# Side chains at the interface of a phasin minibinder

The target is a phasin protein from Sphingomonadales.

Target sequence: MLNERKRAAAPIAKSINEVEASLNATMKHMGELMSNIANARMAPGTRMPLTAGMDASEKLLDAATGVTQTYRTVVEAHADLAQDQADIGLKAVSWGDNHECPPMGDAEEQPAPQLRAV

Starting minibinder: SKFLEKLKKFLNSLPNPMLVMMLKGLVENPYDKELVREVAEDRVEAWKEEGDEEALKRFKNGEELIKFVREQ

Folding the sequences together gives this model.
């Protein structure tokens, strides 16, 4: 039972971490995109219509807002899942295992790096 | 210039970890140096106004925040 629960939880935790990493990379790329938009000011030979650039820029800012909100939601879901696994582990421990699986629980249930909270 | 004001406002509205990730896309372009400096300074000032002692222990000024972003 415990080993089956740990086995089922590991792929989920890995996938959530991969989603979070992808969203972090996306936020970095959105910053690069915002930089490129801001710096694509009128070179005199550039035929980028001012109106078209403003419309696209606003949509891309909206997209960036959506990415940051999506990241927040995923992080919150990850925290909920970690709490659910801790609750399940507390009940499973009553079956005679004196402690949760210490190295695994510590590694996966560590708080998010404090640098991300900065 | 209107876009830059909107972008600055957007960056200033982000939670700290998201701001760091967005700044990673900006810090290497020298044309963004002033924007990045202003946003980082605004964030440290916001921490001072809010009394966020944890953040201020880590980053005393905007340049320390920018250095951290570059090292990520």
């Amino acid at each position: 039972m415990l080993n089956e629960r740990k086995r089922a939880a590991a792929p989920i935790a890995k996938s959530i971490n991969e989603v979070e990493a992808s969203l972090n990379a996306t936020m970095k790329h959105m910053g690069e995109l915002m930089s490129n938009i801001a710096n694509a000011r009128m070179a005199p030979g550039t035929r980028m219509p001012l109106t078209a650039g403003m419309d696209a820029s606003e949509k891309l800012l909206d997209a960036a807002t959506g990415v940051t909100q999506t990241y927040r939601t995923v992080v919150e879901a990850h925290a909920d899942l970690a709490q659910d696994q801790a609750d399940i582990g507390l009940k499973a421990v009553s079956w005679g295992d004196n402690h949760e699986c210490p190295p695994m629980g510590d590694a996966e249930e560590q708080p998010a790096p404090q640098l991300r909270a900065v | 210039s209107k876009f830059l004001e909107k972008l600055k406002k957007f960056l200033n509205s982000l939670p700290n970890p998201m701001l760091v990730m967005m700044l990673k896309g900006l810090v290497e372009n020298p044309y963004d140096k002033e924007l990045v400096r202003e946003v980082a300074e605004d964030r440290v000032e916001a921490w001072k106004e809010e009394g966020d002692e944890e953040a201020l222990k880590r980053f005393k000024n905007g340049e320390e925040l920018i250095k951290f972003v570059r090292e990520q």

The structures and outcomes here are all computed predictions, with no laboratory measurement behind them.

## Binder helices 2 and 3

Q: If we introduce Pro17Trp in helix 2, should we expect the binder to improve?

A: No, expect a decline. Binder Pro17 has no steady contact with the target, and with tryptophan the binder can no longer be placed with confidence. The large indole ring may be hard to accommodate, but no reliable contacts show why. The starting design remains the template, the best design so far, on which each variant is built and against which it is judged.

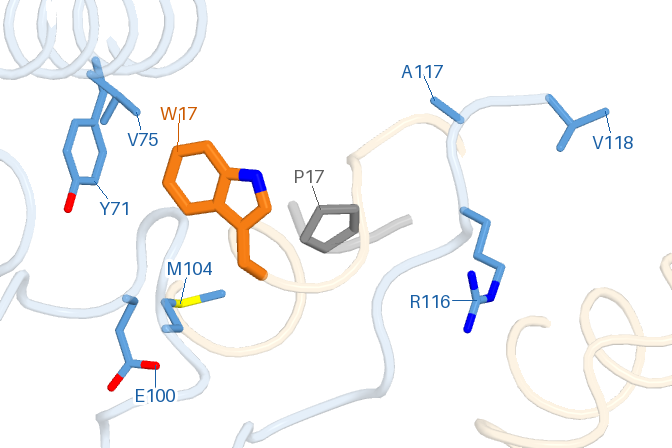
Pro17Trp, with the old side chain in gray, the new one in orange and target residues, including Tyr71, Val75 and Arg116, in blue. These views use one predicted model apiece and draw its polar contacts as dashes; the text goes by what most predictions agree on, which may be fewer bonds.

Q: If Asp32Asn is made in helix 3, would you call the result a stronger or weaker binder?

A: Stronger, by prediction. Binder Asp32 hydrogen-bonds to target Ser35 and Asn39, while the neutral asparagine keeps only the bond to Ser35. The pose also shifts: binder Phe3 leaves target Met34, Ile37 and Ala38 for Met54 and Glu58, and binder Phe10 reaches target Met27. The benefit may come from this reseating more than from any local bond. Asn32 joins the template.

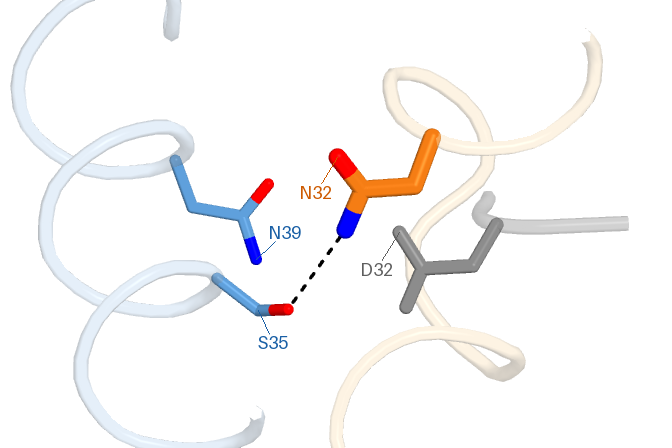
Asp32Asn beside target Ser35 and Asn39.

Q: Hypothetically, would Met21Ser in helix 2 make binding worse or better?

A: Better, as modelled. Binder Met21 lies against target Asn24 and Lys28. Serine keeps both contacts and adds a hydrogen bond to the backbone of Asn24, so a small hydroxyl seems to suit this polar patch better than a long hydrophobic chain. Ser21 is carried forward alongside Asn32.

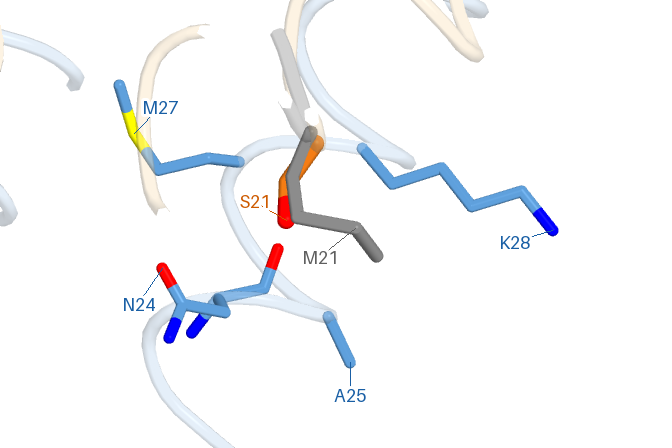
Met21Ser with target Asn24, Ala25, Met27 and Lys28.

Q: Should we expect an improvement from Asn16Ala, at the start of helix 2?

A: No, expect no meaningful change. Binder Asn16 touches target Leu115, whereas alanine, in a shifted pose, touches target Val118. Binder Ser21 also loses its bond to the backbone of target Asn24. One contact with the target's tail appears about as useful as another, and the template keeps Asn16.

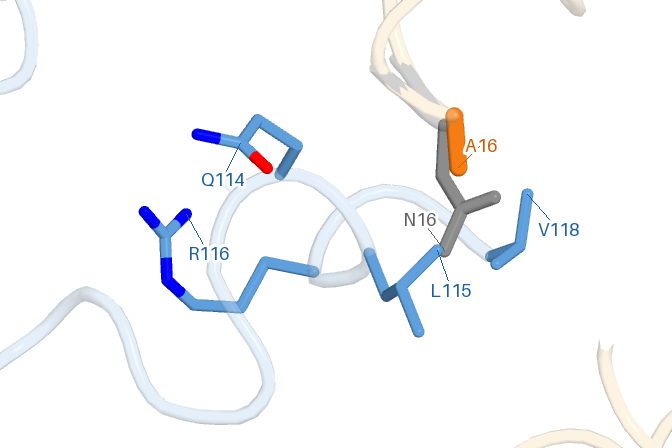
Asn16Ala near target Gln114, Leu115, Arg116 and Val118.

Q: With Pro17Arg, would you call the binder stronger or weaker?

A: Neither; predicted binding is comparable. In this template, binder Pro17 rests against target Arg116. Arginine instead meets target Asn24 and forms a salt bridge with Glu109, while binder Ser21 moves its hydrogen bond from the backbone of Asn24 to its side chain. Exposed salt bridges often yield little because water competes for both charges, which may apply here. Pro17 stays.

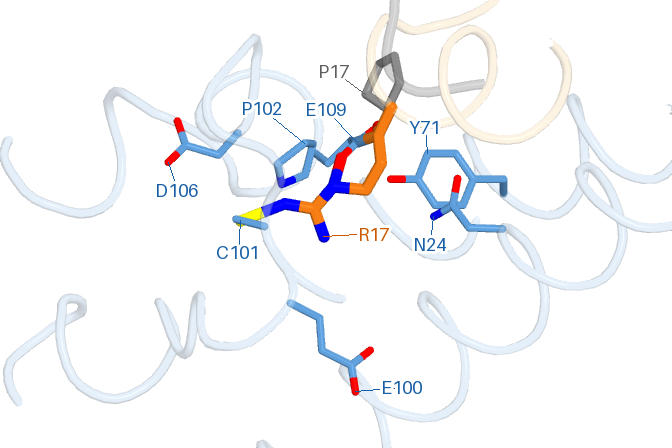
Pro17Arg with target residues including Asn24, Tyr71 and Glu109.

## Helices 1 and 2 and the loop between them

Q: Would Phe3Ser in helix 1 make this design worse or better at binding?

A: Far worse, in the prediction. Binder Phe3 spreads its ring across target Met54, Ser57, Glu58 and Leu61, and serine holds no lasting contact at all. Elsewhere, binder Met22 leaves target Gly31, and binder Tyr31 loses a hydrogen bond to the backbone of target Met42. New contacts from binder Lys6 to target Leu61 and binder Asn29 to target Asn39 do not compensate. The ring probably acts as a hydrophobic anchor, and the template retains it.

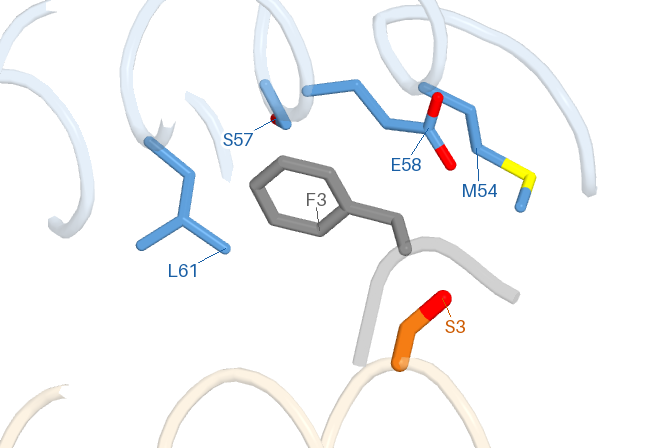
Phe3Ser against target Met54, Ser57, Glu58 and Leu61.

Q: If we introduce Gly25Tyr in helix 2, should the binder improve?

A: No, expect a steep decline. The backbone of binder Gly25 hydrogen-bonds to the backbone of target Glu32 and to target Ser35, so the two chains lie very close here. With tyrosine, no dependable binding arrangement emerges. There is probably no room for a ring, and Gly25 stays.

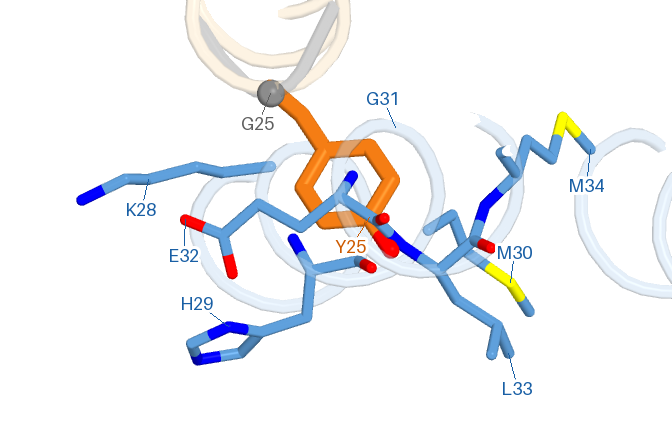
Gly25Tyr laid onto the earlier design's pose, with target residues Lys28 through Met34.

Q: If Leu14Tyr is made in the loop after helix 1, is the result stronger or weaker?

A: Much weaker, as computed. Binder Leu14 sits against target Met27 and Thr68, while the tyrosine variant has no trustworthy placement on the target. A site that accepts a branched aliphatic group may not take a longer, rigid ring with a polar tip. The template keeps Leu14.

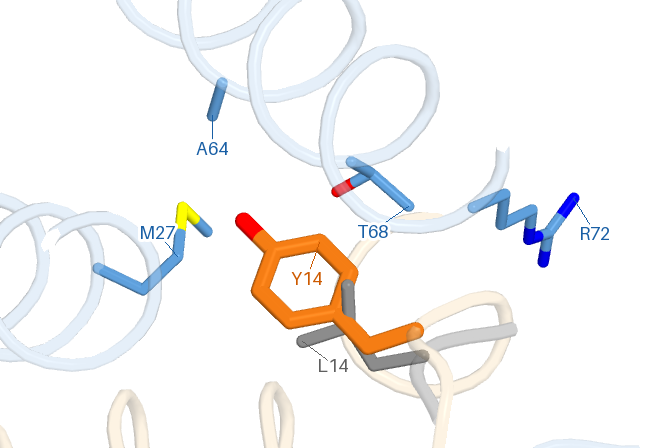
Leu14Tyr with target Met27, Ala64, Thr68 and Arg72.

Q: Hypothetically, would Pro17Asn make binding worse or better?

A: Worse, by prediction. Binder residue 17 trades its contact with target Arg116 for packing and a hydrogen bond with target Tyr71, and binder Ser21 gains a bond to target Asn24. These contacts do not explain the decline. Nor can the loss of proline alone, since arginine is tolerated here. Pro17 remains.

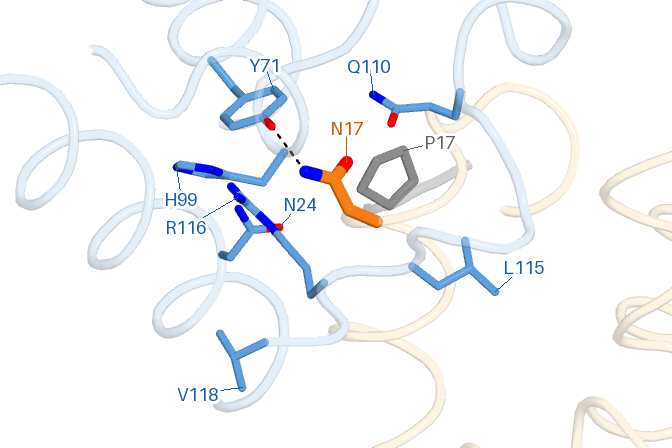
Pro17Asn among target residues including Asn24, Tyr71 and Arg116.

## Around target Met34 and Ser35

Q: If we introduce Asn32Tyr in helix 3, should we expect a better binder?

A: Yes, improvement is expected. Binder Asn32 hydrogen-bonds to target Ser35, whereas tyrosine lies against target Met34, and aromatic rings pair well with methionine. Binder Leu7 now reaches Met34 too, binder Asn29 bonds to target Asn39, and binder Tyr31 meets target Ala38. In exchange, Tyr31 gives up its contact with Asn39 and its bond to the target Met42 backbone, and binder Gly25 loses its bond to target Glu32. Better hydrophobic packing plausibly outweighs those losses. The template now carries Ser21 and Tyr32.

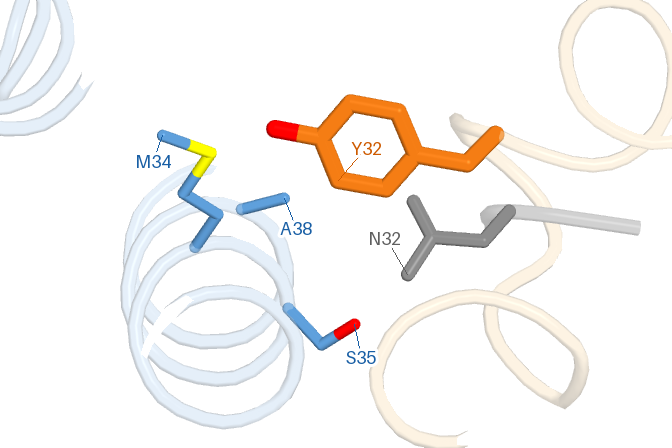
Asn32Tyr beside target Met34, Ser35 and Ala38.

Q: If Gly25Asn is made, would you call the binder stronger or weaker?

A: Weaker, as modelled. Asparagine preserves glycine's backbone bond to target Ser35, adds a bond to the backbone of target Lys28 and touches target Glu32. Binder Asn29 exchanges packing against Ser35 for a hydrogen bond to it. Fitting a side chain into so narrow a space may cost more than the added contacts return, and the template keeps glycine.

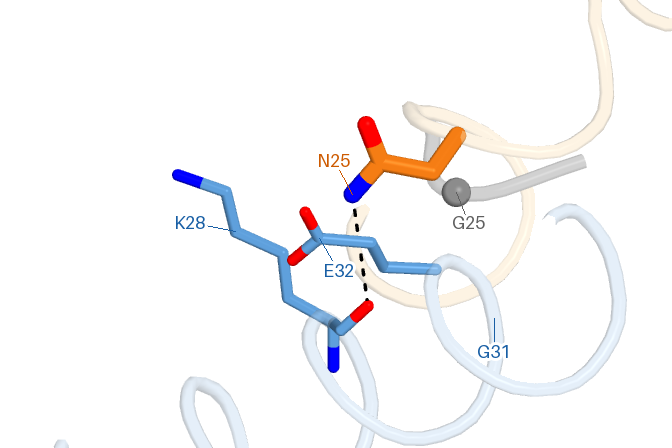
Gly25Asn with target Lys28, Gly31 and Glu32.

## The edges and center of the binding face

Q: Would Lys6Arg in helix 1 make binding worse or better?

A: Neither, in the prediction. Binder Lys6 forms a salt bridge with target Glu58. Arginine keeps it, adds another with target Asp62 and leans on Leu61, while binder Pro15 and Pro17 pick up contacts with the target's tail. Either positive side chain seems sufficient for this acidic patch, and Lys6 stays.

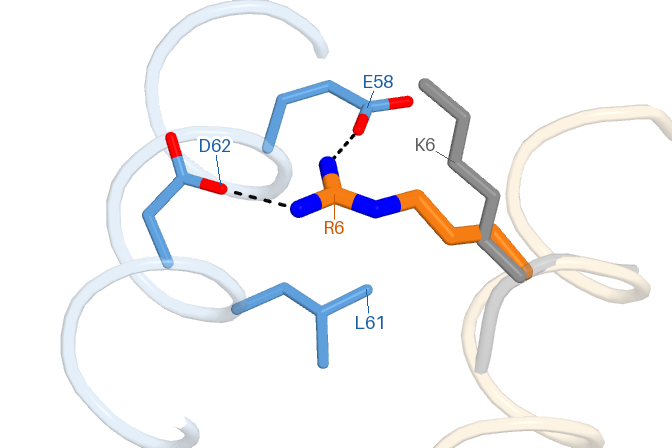
Lys6Arg facing target Glu58, Leu61 and Asp62.

Q: If we introduce Asn16Ala now that the template has Tyr32, should the binder improve?

A: No, expect no real change. Binder Asn16 only grazes target Leu115, and alanine has no consistent partner. Binder Ser21 again loses its bond to the backbone of target Asn24 without evident cost, which suggests that this bond is not the whole reason serine helps. The template is unchanged.

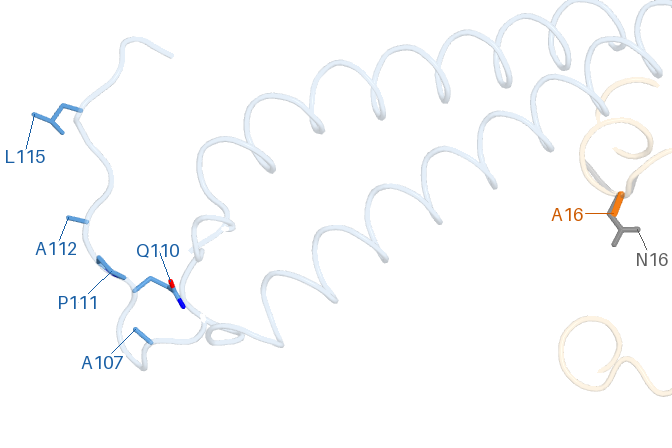
Asn16Ala near target residues including Gln110, Pro111 and Leu115.

Q: With Tyr32Phe, is the result a stronger or weaker binder?

A: Neither; the two are predicted to be comparable. Phenylalanine keeps tyrosine's contact with target Met34 and also touches Ala38. This substitution removes only the hydroxyl, so the ring is probably what matters at binder position 32. Tyr32 is retained.

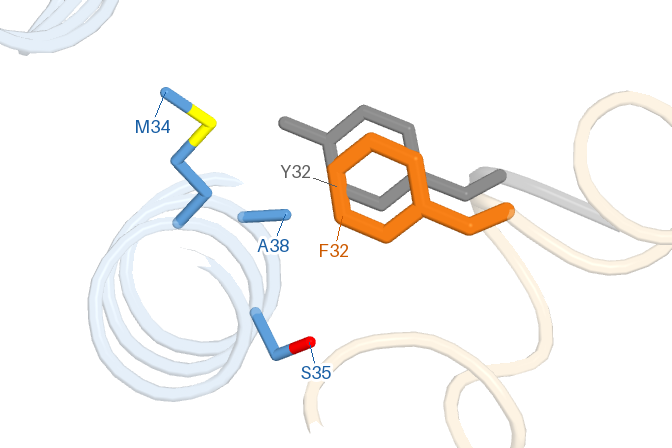
Tyr32Phe with target Met34, Ser35 and Ala38.

Q: Hypothetically, would Phe10Leu in helix 1 make binding worse or better?

A: Neither better nor worse, as computed. Binder Phe10 touches target Met27, Leu61, Ala64 and Thr65, and leucine reaches only Ala64. Binder Phe3 also loses target Glu58, and binder Ser21 its bond to the target backbone. However, binder Lys6 and Leu7 both gain contact with target Leu61, so neighbors may make up for the smaller side chain. Phe10 stays.

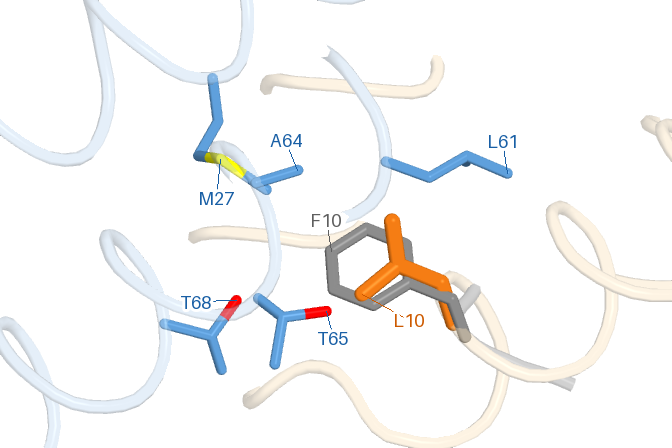
Phe10Leu with target Met27, Leu61, Ala64, Thr65 and Thr68.

Q: Should we expect Pro15Leu, in the loop before helix 2, to improve the binder?

A: No, expect much the same binding. Proline and leucine both lie against target Tyr71 and Arg72. Binder Phe10 gains contact with target Thr68, while binder Leu14 loses target Met27. Either nonpolar side chain appears to cover this spot adequately, and the template keeps Pro15.

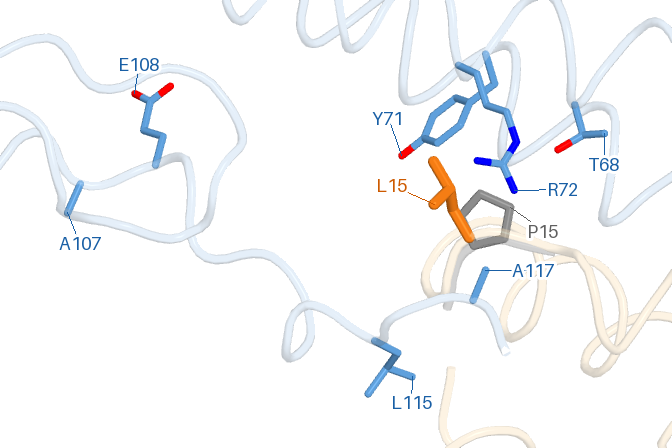
Pro15Leu beside target residues including Thr68, Tyr71 and Arg72.

Q: If Asn16Gln is made, would you call the result stronger or weaker?

A: Neither; modelled binding is about as before. The longer amide only brushes target Leu115, just as asparagine does, and binder Tyr31 loses contact with target Met42. Together with the alanine variants, this suggests that binder position 16 contributes little. Asn16 remains.

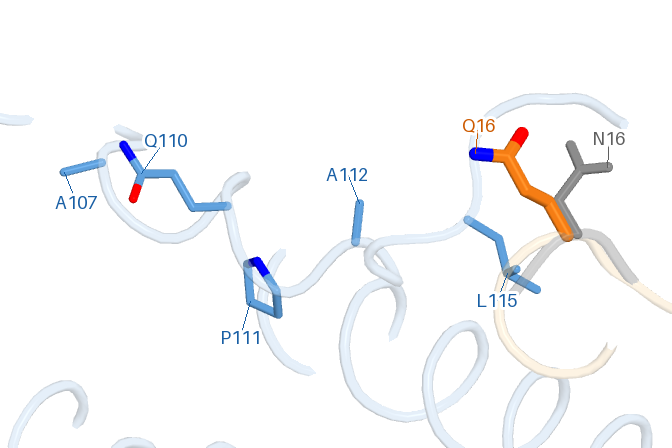
Asn16Gln near target residues including Pro111, Ala112 and Leu115.

Q: Would Gly25Lys make this design worse or better at binding the target?

A: Far worse, by prediction. The backbone bond from binder Gly25 to target Ser35 disappears, and the binder adopts a different pose, in which lysine lies against target Leu61 and forms a salt bridge with Asp62. As with tyrosine and asparagine, the likely problem is lack of room at the original site. The substitution is not kept.

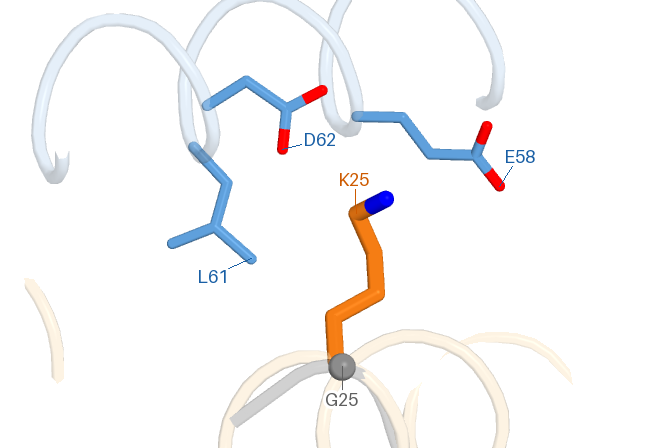
Gly25Lys with the old binder laid onto the new pose, beside target Glu58, Leu61 and Asp62.

## The whole interface

The best design of the series carries Met21Ser and Asp32Tyr, the latter by way of asparagine. It is predicted to bind far better than the start, and its interface is modelled with confidence.

Best design: SKFLEKLKKFLNSLPNPMLVSMLKGLVENPYYKELVREVAEDRVEAWKEEGDEEALKRFKNGEELIKFVREQ

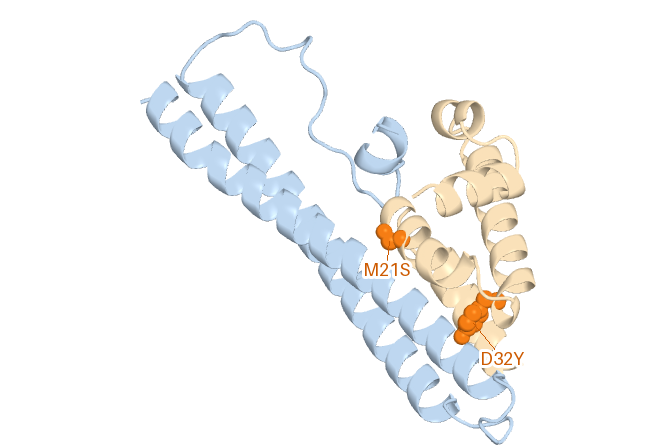
The whole final complex, with the target in pale blue, the binder in pale orange and the side chains that differ from the start as orange spheres.

Along binder helix 1 and the following loop, the predictions favor hydrophobic side chains: Phe3 against target Met54 and Leu61, phenylalanine or leucine at position 10 against target Ala64, and Leu14 against target Met27 and Thr68. At binder position 6, either lysine or arginine pairs with target Glu58.

In helices 2 and 3, binder Met18 and Met22 cover target Met27, although no variant tests them. The predictions favor a small polar serine at binder position 21 beside target Asn24, glycine at 25 where the backbone approaches target Ser35, and an aromatic ring at 32 over target Met34. Binder positions 15 and 16 tolerate the substitutions tried.

The changes to avoid on the binder, by these predictions, are adding a side chain at 25, shrinking Phe3 to serine, replacing Leu14 with tyrosine, and putting tryptophan or asparagine at 17. Extra hydrogen bonds and salt bridges do not reliably help. The predictions favor a close backbone fit with well-matched hydrophobic side chains around it.